LolA is a bacterial periplasmic carrier that ferries lipoproteins to the outer membrane. The site addressed here combines strands, helices and loops, and is largely hydrophobic with scattered polar and charged side chains. The binder is a 73-residue miniprotein that meets it with helix 1, helix 3 and the loop before helix 3.

Target sequence: MRKCLWLLLALLPWPLLAGQITLAEVQRQLTAADARSARFEQERQISGLSQPLRSGGEILLVKGQGLWWQQLKPFPLTLTLTPTRMVQQLPGQSAQTLDNPQLLEFSNLMLALFDPSEAALASYFRHTLTSEGEEWILTLEPIRAPLDKVFATLVLTGSHELRSLAIHDRQGDVTLIRFSNWQLKPLPLSAEEQSRFDAH

Starting binder: MDEISEDEKKMREYVEETLKIIAKRLSKKNGMSRKEWREAIRKILKSSPVYLVEFVFFYPFLEYLVEKEVEKE

Predicted starting complex, target first:
């Protein structure tokens, strides 16, 4: 007597074991290259405004060195973040090095978002990760003062690369940043690119 | 030469619009007027290089710092 029940079990779908994207896989996607650049478009929705505040520009991420963030619209603003300093360049002004401890904490938070390690994420955030197919959503909640008093959640989305970052603050405002045109940057960097990260 | 470049002018306008937004929101929360909040924020900005708070993450932090500075008084 053959048991037809065995054939029916073989027909059951296997979706419960199907590829949930792990945090390690997200980290691998975000840190796959030693250097990379992209465009960004930022939209900040502030309670009580009829129109969001918009900005846009370019970034350069260099593993082990930092993040260079160049706003081009609505006006030029350059920000270079390293683990030990923040350098700001405003229109009509000399570059300024900022090393206030609270600003360095924000610098290290940003570096943890864009060059994440498991230790850095765990140091700054509680996380939730969901995925469907190749698309993933990483939700971060800050656990360290003063950042946990300012930001409610940070939501990263991607598929093979970072596509968006949504920052929900405790005032109820949302900042949405969309990334595009990710490019691998060959090493060594040009002399000009490298000088952005060097100490002065 | 004291001419303000077009980029610097755009920056100043953006900062002023941002100050109005922050001041309006803070005046709804407590007894200081919009004008009083704008002056308090300008004082903090002159004493601190916080224009970068319009960058990605620091806008809500500027509002937090302004509230903390005013609470000291």

All structures and changes in binding here are predicted, not measured. Each round mutates the parent, the best binder so far.

## Round 1: E54M and F55P

In the binder's loop, E54 forms a salt bridge with target R44, while F55 contacts target W69, L79 and M110 and hydrogen-bonds to R44 through its backbone. Keep or toss E54M with F55P, binding-wise?

Keep; predicted binding improves, and this becomes the parent. The pose shifts, M54 makes a backbone hydrogen bond to R44, and P55 retains W69. Proline may steady the loop, but neither mutation is tested alone.

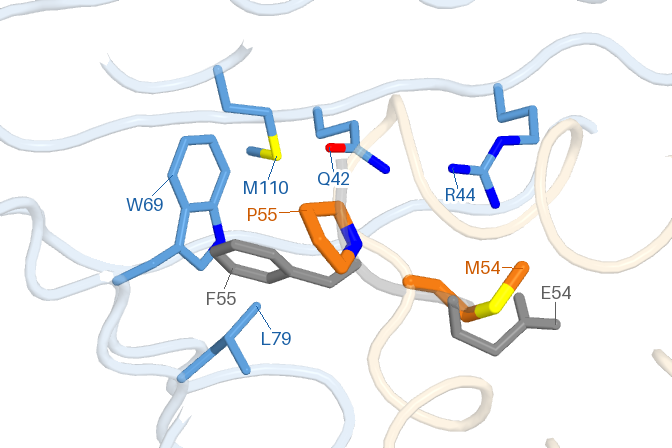
E54M and F55P near target R44, W69, L79 and M110, with old side chains gray, new ones orange and target residues blue. Only one of the repeated predictions is pictured each time, with dashes for its possible hydrogen bonds; some don't hold up in repeat predictions, and the text doesn't count them.

## Round 2: V50T

Binder loop residue V50 touches target L103. Does V50T hurt binding?

No, predicted binding is essentially unchanged, and the parent stays. T50 meets target L98 instead, so swapping one leucine neighbor for another seems an even trade.

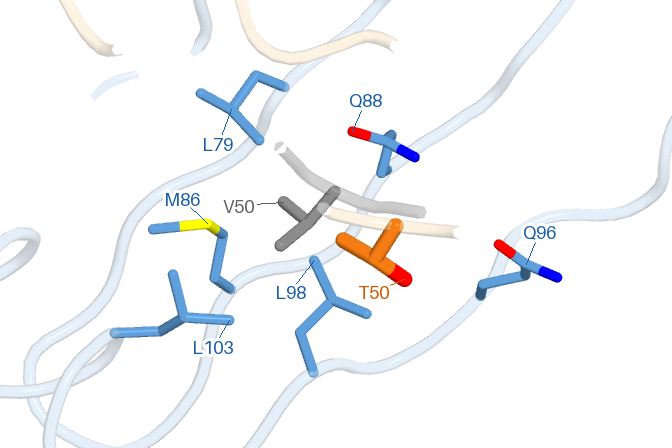
V50T with target Q88, Q96, L98 and L103.

## Round 3: K29R and F58L

Binder K29, in helix 1, hydrogen-bonds to target Q171; F58, in helix 3, contacts target L79, M86 and F106. Do K29R and F58L compromise recognition?

No, modelled recognition is about the same, so the parent stands. R29 preserves the hydrogen bond, while L58 retains only F106. New contacts elsewhere, including binder L65 with target Q102, may compensate.

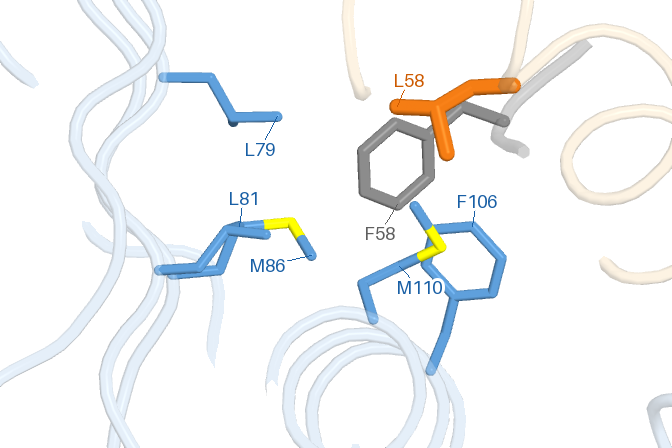
F58L with target L79, M86 and F106.

## Round 4: D7E, K29N and V53R

In helix 1, binder D7 touches target P76 and P91, and K29 bonds to target Q171. Loop residue V53 touches target L77. Keep or toss D7E, K29N and V53R?

Either; predicted binding hardly moves, and the parent is retained. In a shifted pose, E7 loses P91 and N29 only grazes Q171, but R53 reaches target L90 and makes a backbone hydrogen bond to target Q88. Gains and losses may cancel.

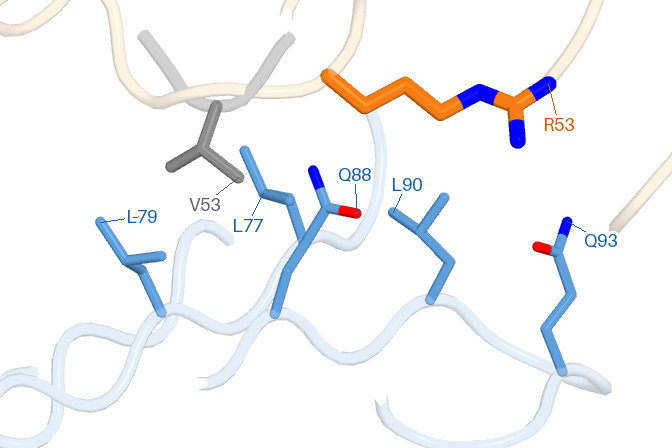
V53R with target L77, Q88 and L90.

## Round 5: P60H

Binder P60, in helix 3, sits against target V150, F151 and D169. Does P60H hurt binding?

Yes, it hurts predicted binding and is dropped. H60 hydrogen-bonds to target D169 and Q171 but loses F151. The pose shifts, and binder M11 leaves target L90 and P91. The new bonds apparently cannot repay the fit of a compact, nonpolar ring.

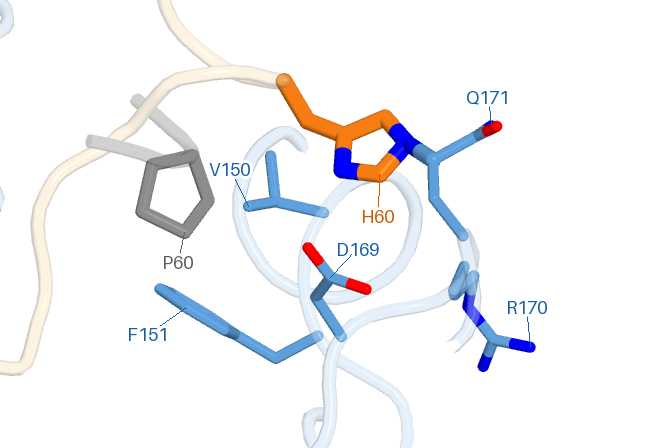
P60H with target V150, F151, D169 and Q171.

## Round 6: R25Q

Binder R25, in helix 1, touches target Q171 and forms a salt bridge with target D173. Does R25Q compromise recognition?

Yes, the model finds recognition compromised, so R25 stays. Q25 touches target I46 and hydrogen-bonds to the backbone of target S47, probably a poor substitute for the charge pair.

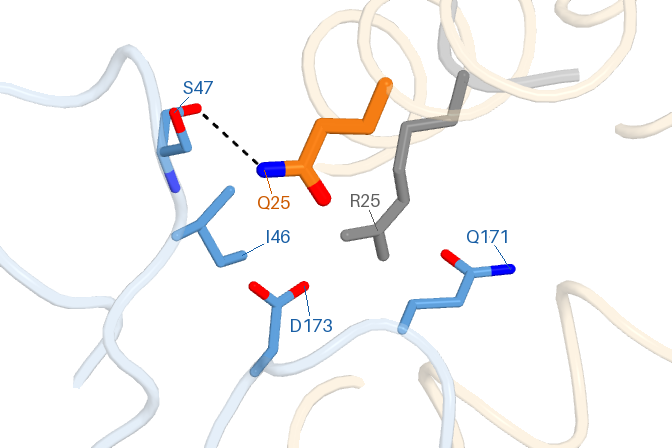
R25Q with target I46, S47, Q171 and D173.

## Round 7: V56A

At the start of helix 3, binder V56 only brushes target Q42, R44, F151 and I167. Keep or toss V56A?

Keep; computed binding improves, making this the parent. A56 settles against R44 as the pose shifts. Binder Y51 gains a hydrogen bond to target N100, and V53 reaches target F75. The smaller, helix-friendly alanine may let the binder seat better.

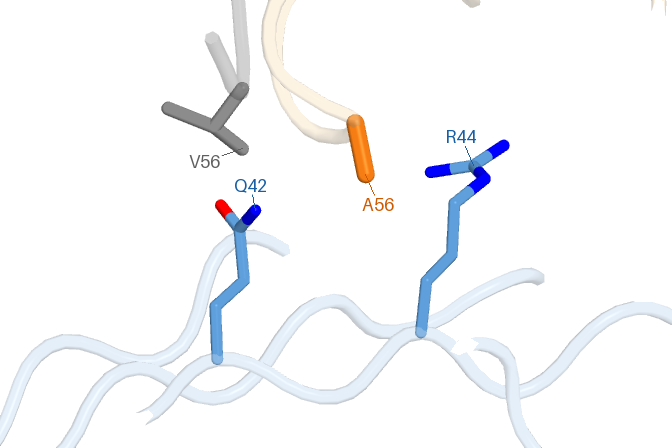
V56A with target Q42 and R44, the old binder overlaid on the new pose.

## Round 8: R25W

Binder R25 still touches target Q171 and pairs with target D173, though it lies near the like charge of target R44. Does R25W hurt binding?

Yes, predicted binding is far worse, and the variant is discarded. No reliable pose emerges to inspect. Like glutamine, tryptophan cannot form the salt bridge, and its bulk may add to the cost.

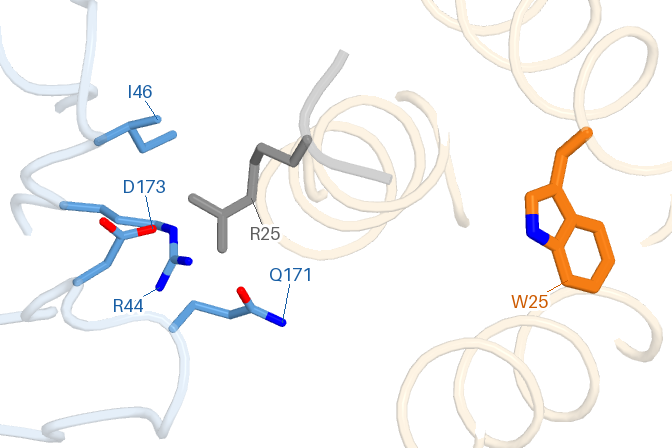
R25W, overlaid on the parent's pose, with target R44, I46, Q171 and D173.

## Round 9: F57W, F61Y and L65S

Along helix 3, binder F57 contacts target W69, F106, M110 and I167; F61 contacts target Q102, F106, P146, L147 and V150; and L65 touches Q102. Do F57W, F61Y and L65S compromise recognition?

Yes, predicted recognition suffers, and the parent stays. W57 trades I167 for target L79 and I177, Y61 holds only L147 and V150, and S65 has no stable partner. Thinner packing at 61 and 65 is a plausible cause, though no mutation is isolated.

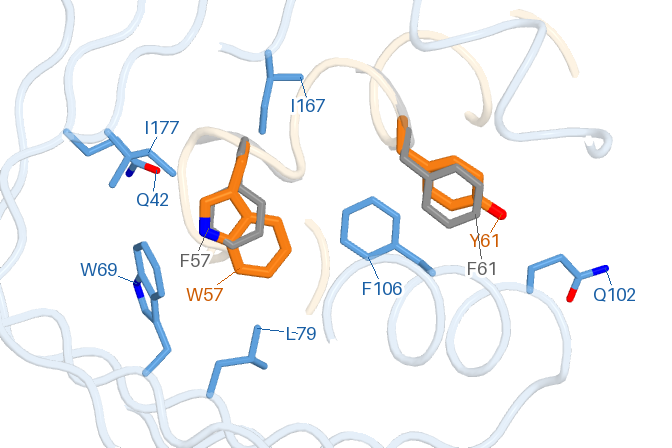
F57W and F61Y with target W69, L79, Q102, F106, I167 and I177.

## Round 10: M11A, F61L and E63Y

Binder M11, in helix 1, contacts target F75, L90 and P91. In helix 3, F61 spans the patch from target Q102 to V150, and E63 grazes target Q171. Keep or toss M11A, F61L and E63Y?

Toss; modelled binding worsens. Y63 rests on Q171, but A11 loses L90 and L61 retains only target F106 and V150. Shrinking both hydrophobic side chains may outweigh the gain.

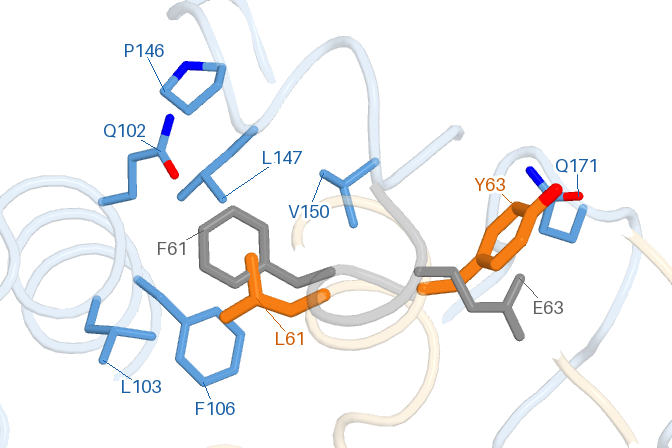
F61L and E63Y with target F106, P146, L147, V150 and Q171.

## Round 11: I4L, E16G and F61L

Binder I4 and E16, in helix 1, make no lasting target contact, whereas F61 has the neighbors seen in round 9. Do I4L, E16G and F61L hurt binding?

Yes, binding is predicted to weaken, so none is kept. L4 and G16 still lack steady partners; L61 gains target L103 but loses Q102, P146 and L147. The recurring loss suggests phenylalanine suits position 61, although glycine could also destabilize helix 1.

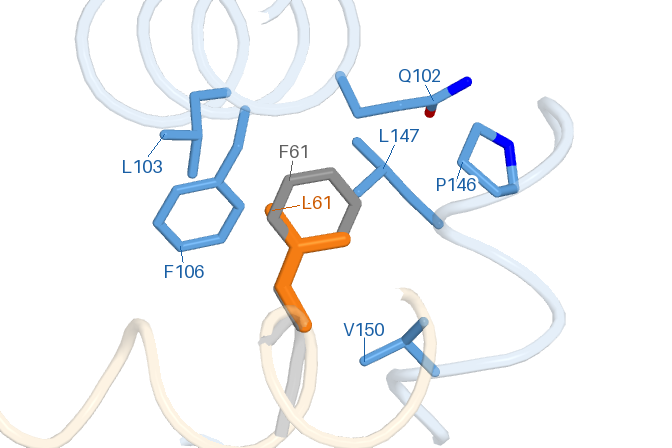
F61L with target Q102, L103, F106, P146, L147 and V150.

## Round 12: D7Y

Binder D7, in helix 1, lies against target P76 and P91. Does D7Y compromise recognition?

No, predicted recognition improves, and Y7 joins the parent. It touches the same prolines, whose nonpolar rings probably suit an aromatic face better than a carboxylate. Binder I4 also reaches P91.

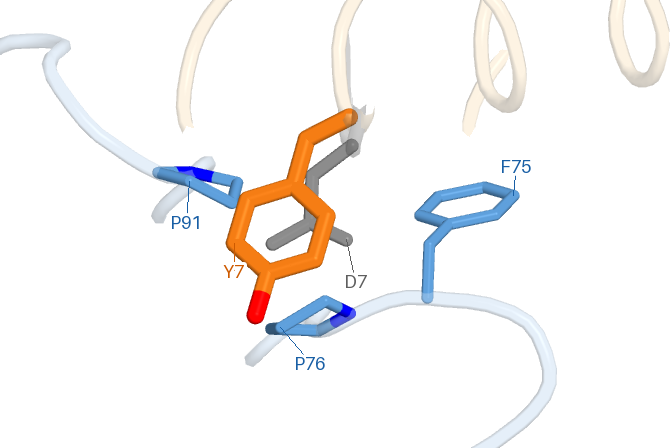
D7Y with target F75, P76 and P91.

## Round 13: Y59V and Y64M

In helix 3, binder Y59 skims target R44, and Y64 contacts target P146, K149 and V150. Keep or toss Y59V with Y64M?

Toss; computed binding worsens. V59 still skims R44, while M64 loses K149. Binder F61 also loses V150, and binder E63 loses a salt bridge with R44. Removing the rings may loosen this helix's fit, but their separate roles are unresolved.

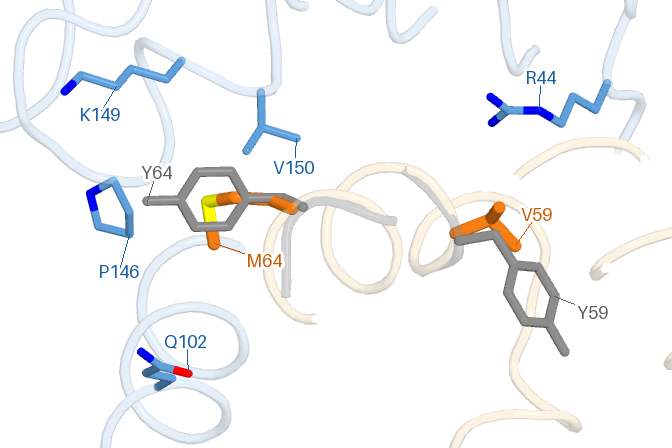
Y59V and Y64M with target R44, P146, K149 and V150.

## Round 14: E17I, T18E and V53A

In helix 1, binder E17 grazes target L49, and T18 has no steady partner. Loop residue V53 contacts target F75, L77 and L90, with a backbone hydrogen bond to target Q88. Do E17I, T18E and V53A hurt binding?

No, together they help predicted binding and enter the parent. I17 meets target L49 and L53, E18 forms a salt bridge with target R44, and A53 retains L90 and the backbone bond. Better-matched chemistry along helix 1 is a likely reason, though the credit cannot be divided.

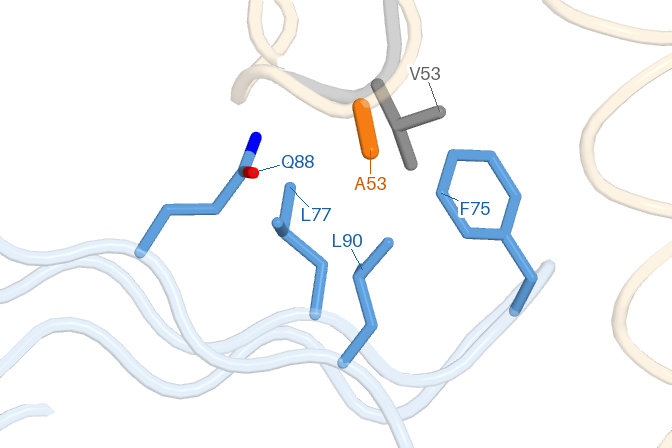
V53A with target F75, L77, Q88 and L90.

## Round 15: F57E

Binder F57, in helix 3, nestles among target W69, F106 and M110, with a backbone hydrogen bond to target Q42. Does F57E compromise recognition?

Yes, predicted recognition is severely compromised, and F57 stays. The model cannot place the variant with confidence. Burying a charge among these hydrophobic side chains is probably very costly.

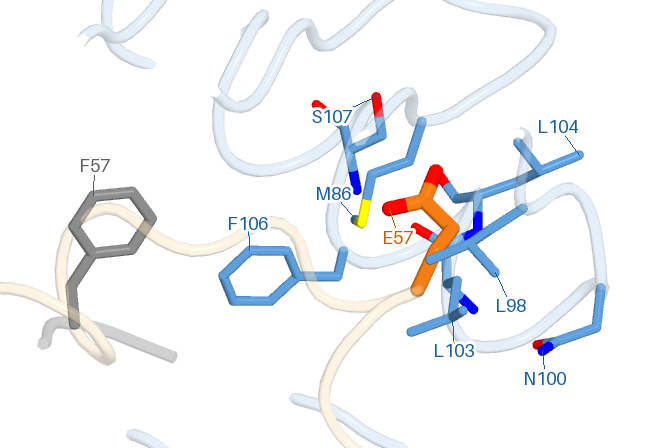
F57E, overlaid on the parent's pose, with target M86, L98, L103 and F106.

## What the target wants

The best design comes from round 14 and carries D7Y, E17I, T18E, V53A, E54M, F55P and V56A. Its predicted binding is far better than the starting design's, with a confidently modelled interface.

Final binder: MDEISEYEKKMREYVEIELKIIAKRLSKKNGMSRKEWREAIRKILKSSPVYLAMPAFFYPFLEYLVEKEVEKE

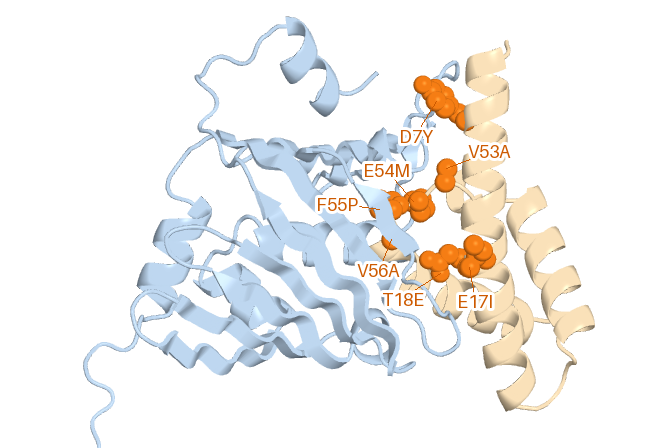
The final complex, target pale blue and binder pale orange, with side chains that differ from the start as orange spheres.

The predictions favor a hydrophobic core on the binder's helix 3: F57 against target W69, F106 and M110, compact P60 against target F151, and F61 and Y64 over target P146 and V150. Small alanine suits position 56. In the binder's loop, M54 and P55 cover target L79, while positions 50 and 53 tolerate some variety.

On helix 1, the models favor tyrosine at 7, beside target P76 and P91, and a positive charge at 25, opposite target D173. Isoleucine at 17, by target L49 and L53, and glutamate at 18, opposite target R44, are supported only jointly with V53A.

The predictions argue against a charge at 57, histidine at 60 and neutral replacements for R25. Less directly, since those mutations come in groups, they discourage replacing F61 or Y64.